An aspartate on one strand of the anti-sigma factor antagonist from Planosporangium marks the meeting of two kinds of surface, with valines and an isoleucine on one side and polar loops on the other. Here a nanobody is modelled across both. Every gain or loss of binding comes from computation rather than experiment, as does every structure.

Target sequence: MQVVVVPTGADSVQLAVIGEVDCITSPRLKARLWWALAEFDPRELVVDLSGVSFLDSTGRGALLYGWRIAQRHNCQLTVADPQPRVLAMLRIAGVAAHLGLDAAHS

Starting nanobody: QVQLQESGGGLVQAGGSLRLSCAASGSISRIYLAGWYRQAPGKQREFVAISYEGKEIYAGSVKGRFTISRDNAKNTVYLQMNSLEPEDTAVYYCNVLPKSGKYWGQGTQVTVSA

Co-folded model of the target and the binder:
């Protein structure tokens, strides 16, 4: 799993995740999310899942962790471009709504 | 805002080459990240390559055969595909991240015959 952090403006950061997010890789995702928030202090952080082929419950937990940290730093964390299988995992327990994925129904 | 037009797909024999292009138009100031992805019928979308700040990341299955590049003057992203195999058959999609909001192309079909 690789993580690319791209500042895209004065107050915005894109964090692109590539590969599989599971119990082995989710600690690194958490660390990169924390680092991006601390380093750039953004108002918006977009976690780009275009390159994610698999994400399990530990990956979902890592994204929730990042969302909670972002809330404490006055940053809106959203998720972009999960493929259908990954999106289905993020919808479990209503997590997708926190991540900006089900805005039409929220 | 930004519109993407992909081209360069088609039918090619195994061992052949294709060059895909993804031209960005509209209100675009800079491309921060550009990527190529592919999806074969009945399969999930697969990462192929990204370009970010002079760095390139490739999927293991295409490393050494595919090269992502871009021409910032033309706002165009390329994927040079060499030594093509039947397993490379898919619809290829580009995306770009300009200032904000990620934009996707409609896809171009690549078919590699044995």
């Amino acid at each position: 799993m690789q993580v690319v952090v791209v500042p895209t403006g004065a107050d915005s950061v894109q964090l692109a995740v590539i590969g599989e997010v599971d119990c082995i890789t989710s600690p690194r995702l958490k660390a990169r999310l924390w680092w991006a928030l601390a380093e750039f202090d953004p108002r918006e952080l977009v976690v780009d899942l275009s390159g994610v082929s698999f994400l399990d419950s530990t990956g979902r937990g890592a994204l929730l962790y990042g969302w909670r940290i972002a809330q404490r730093h006055n940053c809106q964390l959203t998720v972009a471009d999960p493929q259908p299988r990954v999106l289905a995992m993020l919808r479990i327990a209503g997590v997708a709504a926190h991540l900006g994925l089900d805005a039409a129904h929220s | 805002q930004v519109q993407l037009q992909e081209s360069g797909g088609g039918l090619v024999q195994a061992g052949g080459s294709l060059r895909l292009s993804c031209a960005a138009s509209g209100s675009i100031s800079r491309i921060y990240l550009a990527g190529w992805y592919r999806q074969a019928p009945g399969k999930q979308r697969e990462f192929v390559a990204i370009s970010y700040e002079g760095k390139e990341i490739y999927a293991g299955s295409v490393k050494g055969r595919f090269t992502i590049s871009r021409d910032n003057a033309k706002n165009t992203v390329y994927l040079q595909m060499n030594s093509l195999e039947p397993e490379d058959t898919a619809v290829y999609y580009c995306n770009v991240l300009p200032k904000s909001g990620k934009y996707w192309g409609q896809g171009t079909q690549v078919t590699v015959s044995a």

Residues are numbered sequentially along each chain, without an antibody scheme. The aspartate, D48, forms a salt bridge with K102 in the binder's CDR3. The binder's framework residues Y37, Q44, R45 and W104 meet the target loops around S50, D81 and Q83, while its Y32, F47, I50, Y52, I57 and L97 cover the strands. Each round makes substitutions in the parent sequence, the best nanobody so far, and is judged against it.

The first round changes Y to R at position 32 and I to V at position 50, and the variant is predicted to bind much more weakly. In the parent sequence, Y32 of CDR1 rests on target V6 and T8, and I50 of CDR2 on target I18. The variant has no reliable placement. Reduced nonpolar contact is a plausible cause, but neither substitution can be singled out.

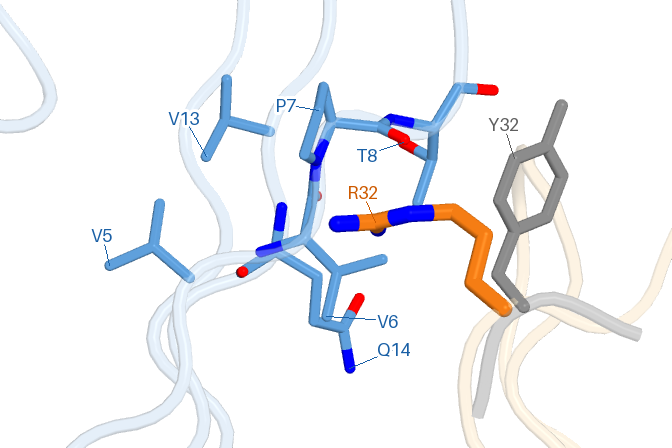
Y to R at position 32, overlaid on the earlier pose, with the old side chain gray, the new one orange and target residues, including V6 and T8, blue. The close-ups each come from a single predicted structure, whose polar contacts are dashed; the text goes by what most predictions agree on, which may be fewer bonds.

Round two pairs Y to V at position 52 with K to T at position 99, which is computed to be strongly unfavorable. Binder Y52 had covered target V4 and V6 and hydrogen-bonded to the V5 backbone, whereas K99 only grazed target T8. Losing the ring seems the likelier cause, although no dependable complex emerges.

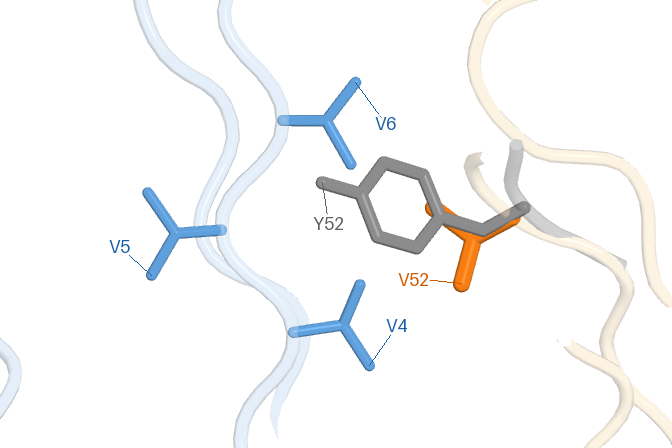
Y to V at position 52, overlaid on the earlier pose beside target V4, V5 and V6.

Changing P to I at position 98 in round three is predicted to be helpful. Neither residue keeps a lasting contact with the target, but the neighboring L97 now reaches target V6. Proline restricts the backbone, so its removal may let CDR3 settle more comfortably. I98 enters the parent sequence.

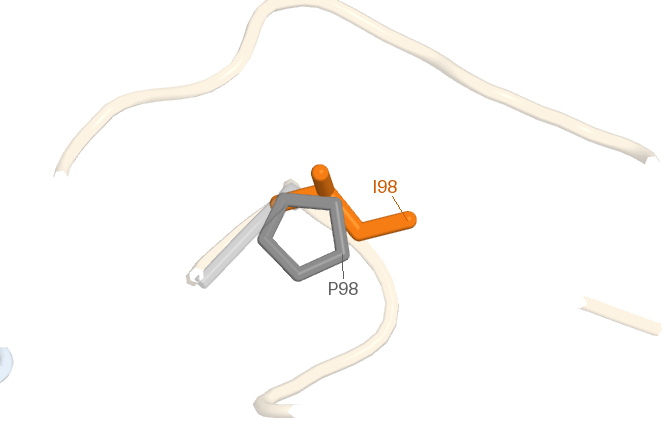
P to I at position 98, with no target residue near enough to draw.

With Y to K at position 32 and Y to W at position 52, in round four, the modelled interaction gets stronger. Binder K32 still lies against target V6 and T8, and W52 against target V4, but both tyrosines' hydrogen bonds to the target backbone disappear, as does the contact from position 52 to V6. These contacts do not explain the gain. Both substitutions are carried forward, their separate contributions unknown.

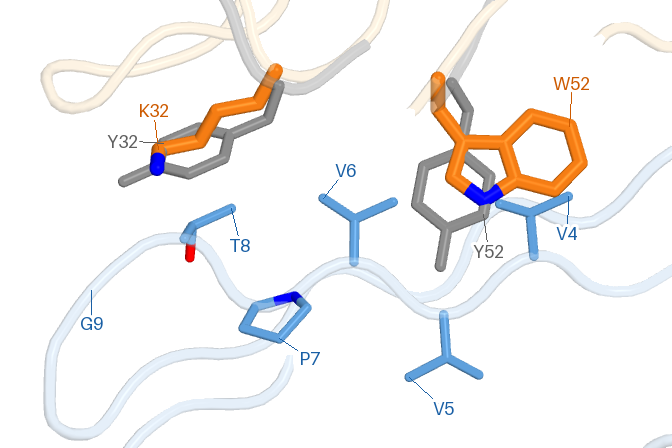
Y to K at position 32 and Y to W at position 52, along target V4 through G9.

In round five, E to W at position 53 is predicted to be very harmful. Neither side chain engages the target steadily, so the contacts offer no explanation. This CDR2 position may simply suit a charged, well-hydrated residue, and E53 stays.

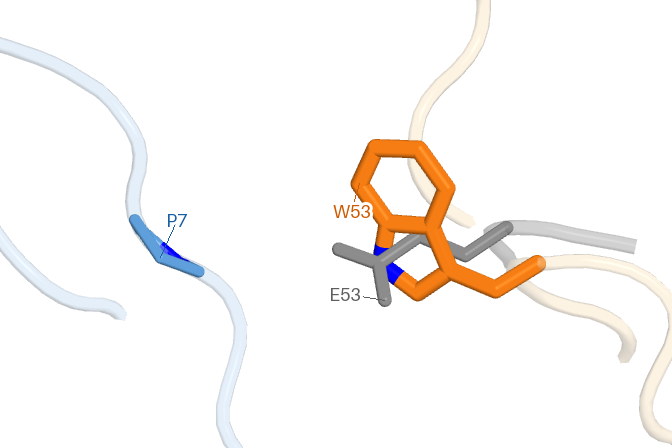
E to W at position 53, near target P7.

Round six changes L to T at position 97, and the nanobody is predicted to bind more tightly. Leucine touched target V6, T8 and Q14. Threonine gives up V6, keeps the others and adds a hydrogen bond to Q14, suggesting that a small polar side chain suits this polar patch. T97 joins the parent sequence, in whose model I50 also reaches target V4, W52 meets target V4 and V6, and K32 retains only target T8.

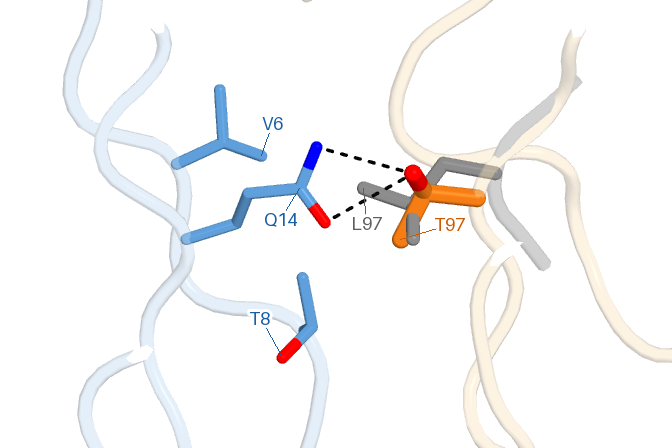
L to T at position 97, with target V6, T8 and Q14.

The modelled interaction gets much weaker with L to W at position 33, in round seven. Binder L33 only brushes target V4, V6 and Q14, while tryptophan presses against V4, V6 and A16. Meanwhile binder I50 loses target V4, and binder I57 loses target I18. The large ring may win its own contacts by propping CDR2 away from the strands.

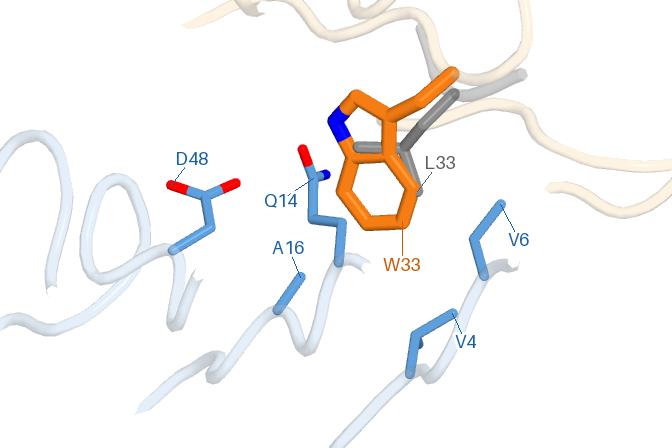
L to W at position 33, with target V4, V6, Q14 and A16.

Round eight, T to H at position 97, leaves the nanobody far less likely to bind, by the model. Threonine had contacted target T8 and hydrogen-bonded to Q14, and with histidine no trustworthy arrangement is found. Histidine can also form hydrogen bonds, so size or geometry probably matters as well as polarity.

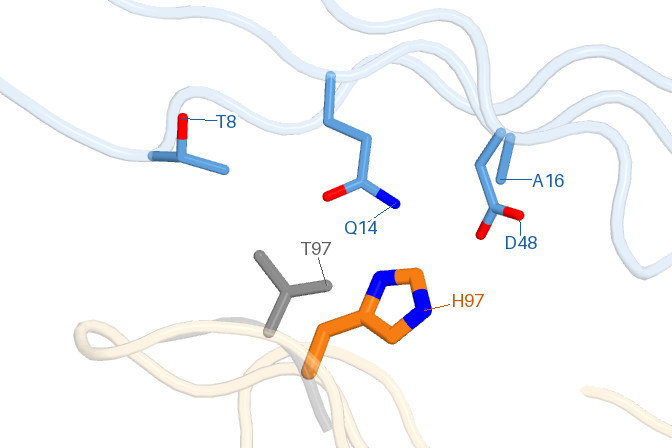
T to H at position 97, with target T8, Q14, A16 and D48.

In round nine, L to K at position 33 is computed to be highly unfavorable. The nanobody docks differently, and leucine's light contacts give way to a hydrogen bond from lysine to the backbone of target A38, outside the original site. A charge may be hard to accommodate beside the target's valines.

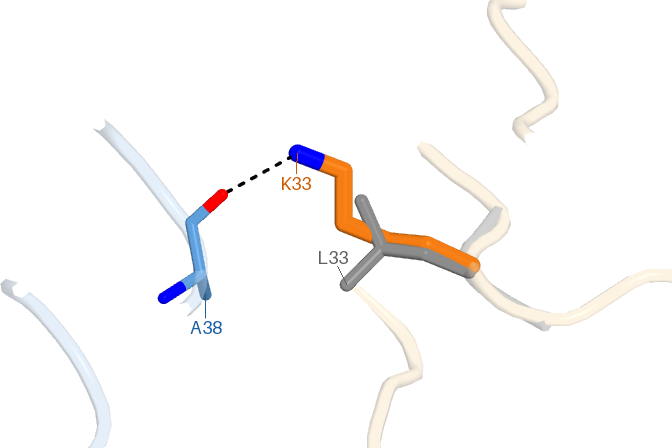
L to K at position 33 near target A38, with the old binder overlaid on the new pose.

Round ten changes L to I at position 33, which is predicted to be harmless but no improvement. Isoleucine sits more firmly on target V6 and Q14, while binder I50 loses target V4 and I18. The gain and loss may cancel, and the parent sequence keeps leucine.

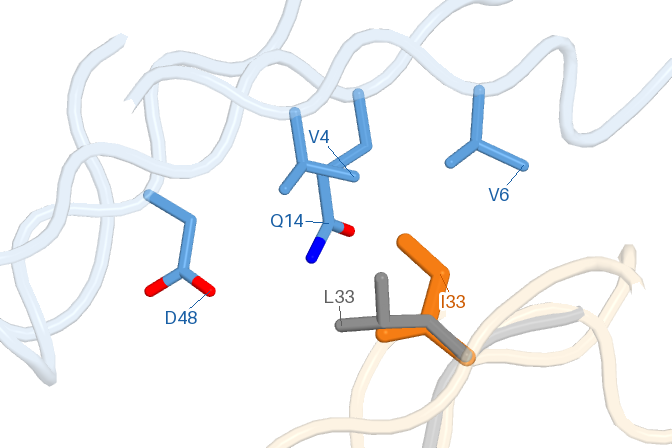
L to I at position 33, with target V4, V6, Q14 and D48.

With K to L at position 32 and L to S at position 33, the variant of round eleven is predicted to bind far more weakly. L32 keeps the contact with target T8, and S33 skims target V6 and Q14. Elsewhere, binder I50 and I57 both lose target I18, and T97 loses target T8. Leucine at 33 may support the surrounding loops, though the pair does not isolate that effect.

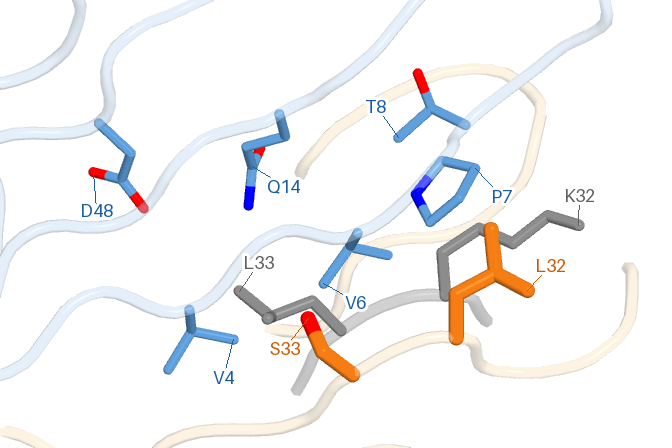
K to L at position 32 and L to S at position 33, with target V4, V6, T8 and Q14.

Round twelve makes a single substitution, I to F at position 57, and it is predicted to be very harmful. Isoleucine spans target Q2 and I18, but phenylalanine keeps only Q2. Binder K32 gains a hydrogen bond to the target P7 backbone, while I50 loses target V4 and T97 loses target T8. Such scattered changes suggest that the ring shifts how the binder sits.

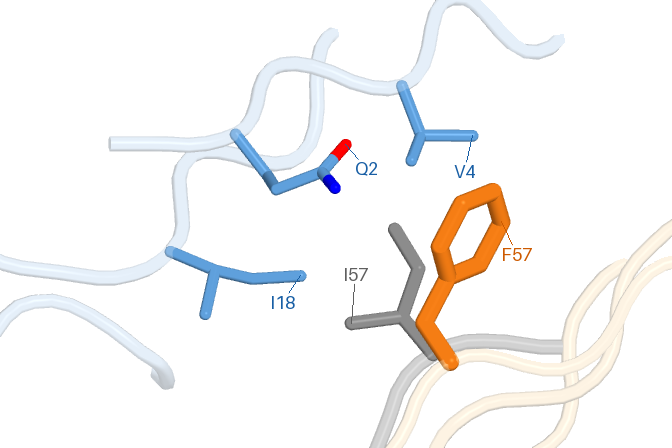
I to F at position 57, with target Q2, V4 and I18.

In round thirteen, I to K at position 50 and T to R at position 97 make binding much less likely, by the model. The old residues met target V4, I18, T8 and Q14. In a different docking, K50 forms a salt bridge with target E39, and R97 with target D41. The long, charged side chains probably fit the original site poorly, and their new partners do not appear to compensate.

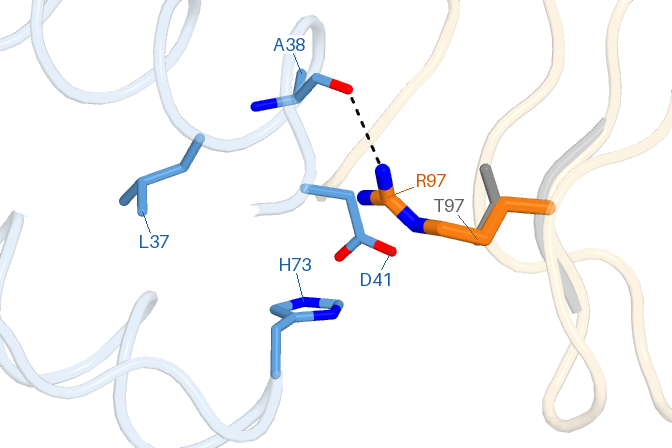
T to R at position 97 near target A38 and D41, with the old binder overlaid on the new pose.

Round fourteen combines W to I at position 52 with E to L at position 53, and the modelled interaction gets much weaker. I52 reaches target V4 but no longer V6, L53 lacks glutamate's glancing contact with target V6 and P7, and binder T97 loses target T8. Either substitution could be responsible, since earlier variants lacking the ring or the glutamate also fared badly.

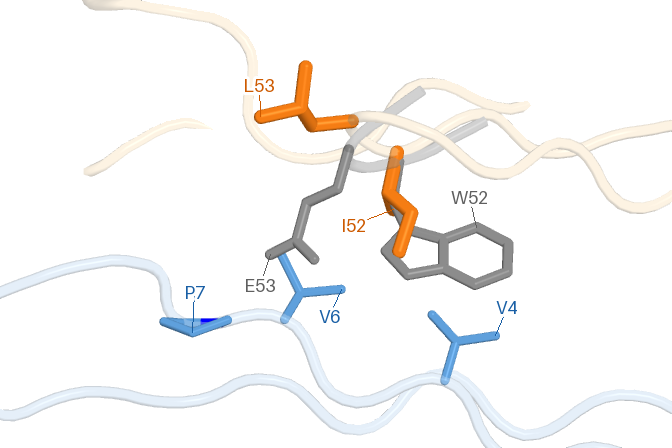
W to I at position 52 and E to L at position 53, with target V4, V6 and P7.

Changing K to Y at position 99 in round fifteen is computed to be roughly neutral. Lysine scarcely reaches target T8, whereas tyrosine lies against G9. Binder I50 loses target V4 and I18, perhaps offsetting the new contact, and K99 is retained.

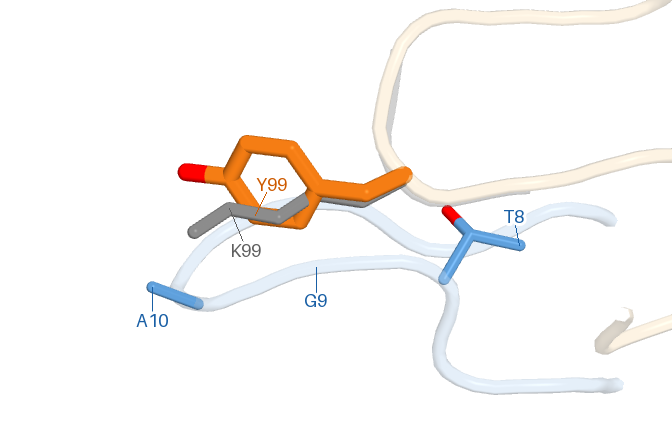
K to Y at position 99, with target T8, G9 and A10.

Round sixteen brings I to Y at position 57 and G to S at position 101, a pair computed to be unfavorable. Y57 keeps target Q2 and trades I18 for V4, while position 101 has no stable contact before or after. Binder K32 gains hydrogen bonds to the target backbone at P7 and T8, and L33 settles on target V6, but T97 loses target T8. A ring at 57 may again be awkward, although serine's part is unknown.

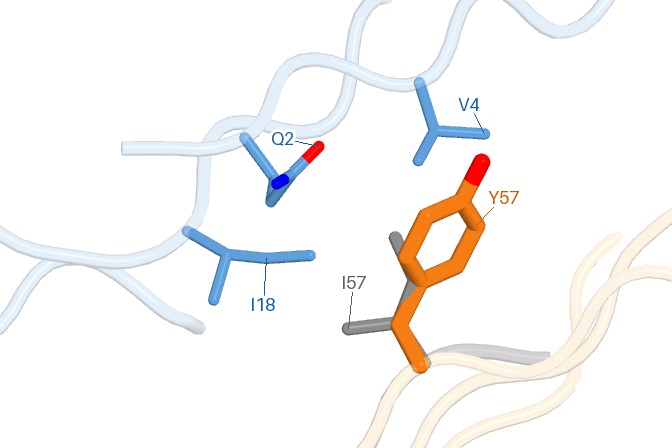
I to Y at position 57, with target Q2, V4 and I18.

In round seventeen, L to Y at position 33 and I to G at position 50 are together predicted to be severely harmful. No credible complex is obtained. Glycine removes the side chain that covered target V4 and I18, and tyrosine may crowd a spot where leucine made only light contact.

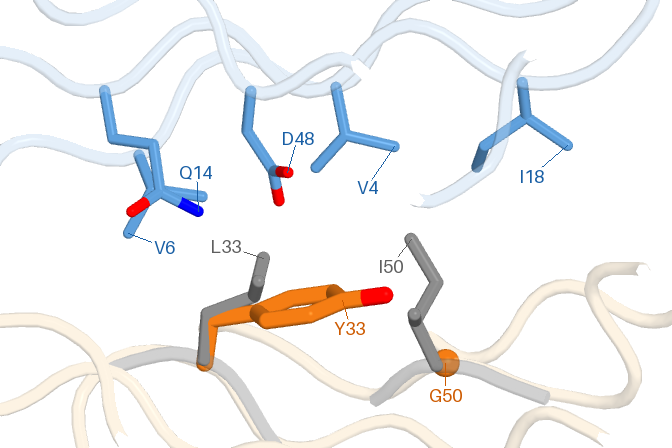
L to Y at position 33 and I to G at position 50, with target V4, V6, Q14 and I18.

Round eighteen changes K to I at position 32, and the modelled interaction stays about the same. Isoleucine adds target V6 to the existing T8 contact, while binder T97 loses target T8. Lysine's charge therefore seems dispensable, though K32 remains in the parent sequence.

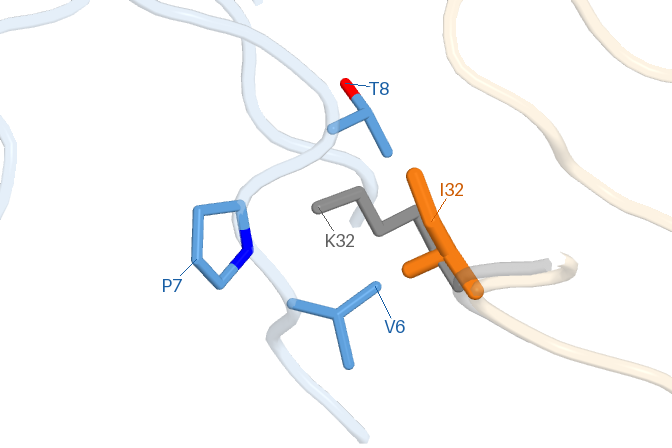
K to I at position 32, with target V6, P7 and T8.

In round nineteen, I to V at position 57 is predicted to make little difference. Valine keeps target Q2 but loses I18, and binder L33 closes on target V6. Losing I18 is thus unlikely to explain by itself the results with aromatic residues here, and their bulk is the more plausible cause. I57 stays.

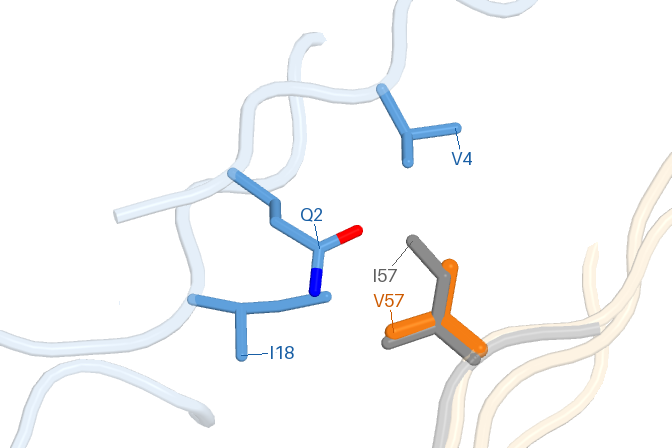
I to V at position 57, with target Q2, V4 and I18.

The best design overall carries Y to K at position 32, Y to W at position 52, L to T at position 97 and P to I at position 98. It is predicted to bind far more tightly than the starting nanobody, and its interface is modelled with confidence.

Final nanobody: QVQLQESGGGLVQAGGSLRLSCAASGSISRIKLAGWYRQAPGKQREFVAISWEGKEIYAGSVKGRFTISRDNAKNTVYLQMNSLEPEDTAVYYCNVTIKSGKYWGQGTQVTVSA

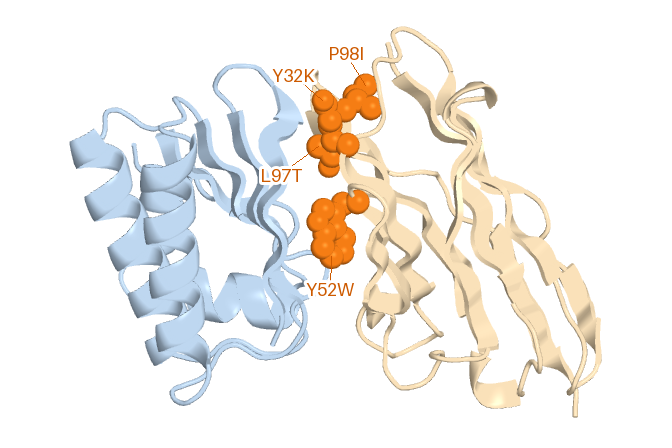
The final complex, with the target pale blue, the binder pale orange and the side chains that differ from the start as orange spheres.

The predictions favor a binder that covers the target's strands with nonpolar side chains of fitting size. That means an aromatic residue at 52 over target V4 and V6, isoleucine at 50 over target V4 and I18, isoleucine or valine at 57, and leucine or isoleucine at 33. The evidence for 50 and 52 comes only from paired substitutions. The models also favor threonine at 97, hydrogen-bonded to target Q14, isoleucine over proline at 98, and the original glutamate at 53. Position 32 accepts lysine or isoleucine against target T8, and 99 accepts lysine or tyrosine.

The rest of the modelled interface was never varied, so its preferences are untested. Binder K102 forms salt bridges with target D48 and D81, binder Y37, Q44, R45 and W104 hold the target loops at S50, D81 and Q83, and binder F47 rests on target I18.

The predictions disfavor aromatic bulk at 33, 53 or 57, histidine at 97 and lysine at 33, as well as positive charges placed at 50 and 97 together. On this surface, a new contact is expected to be worth little if it unseats those already made along the strands.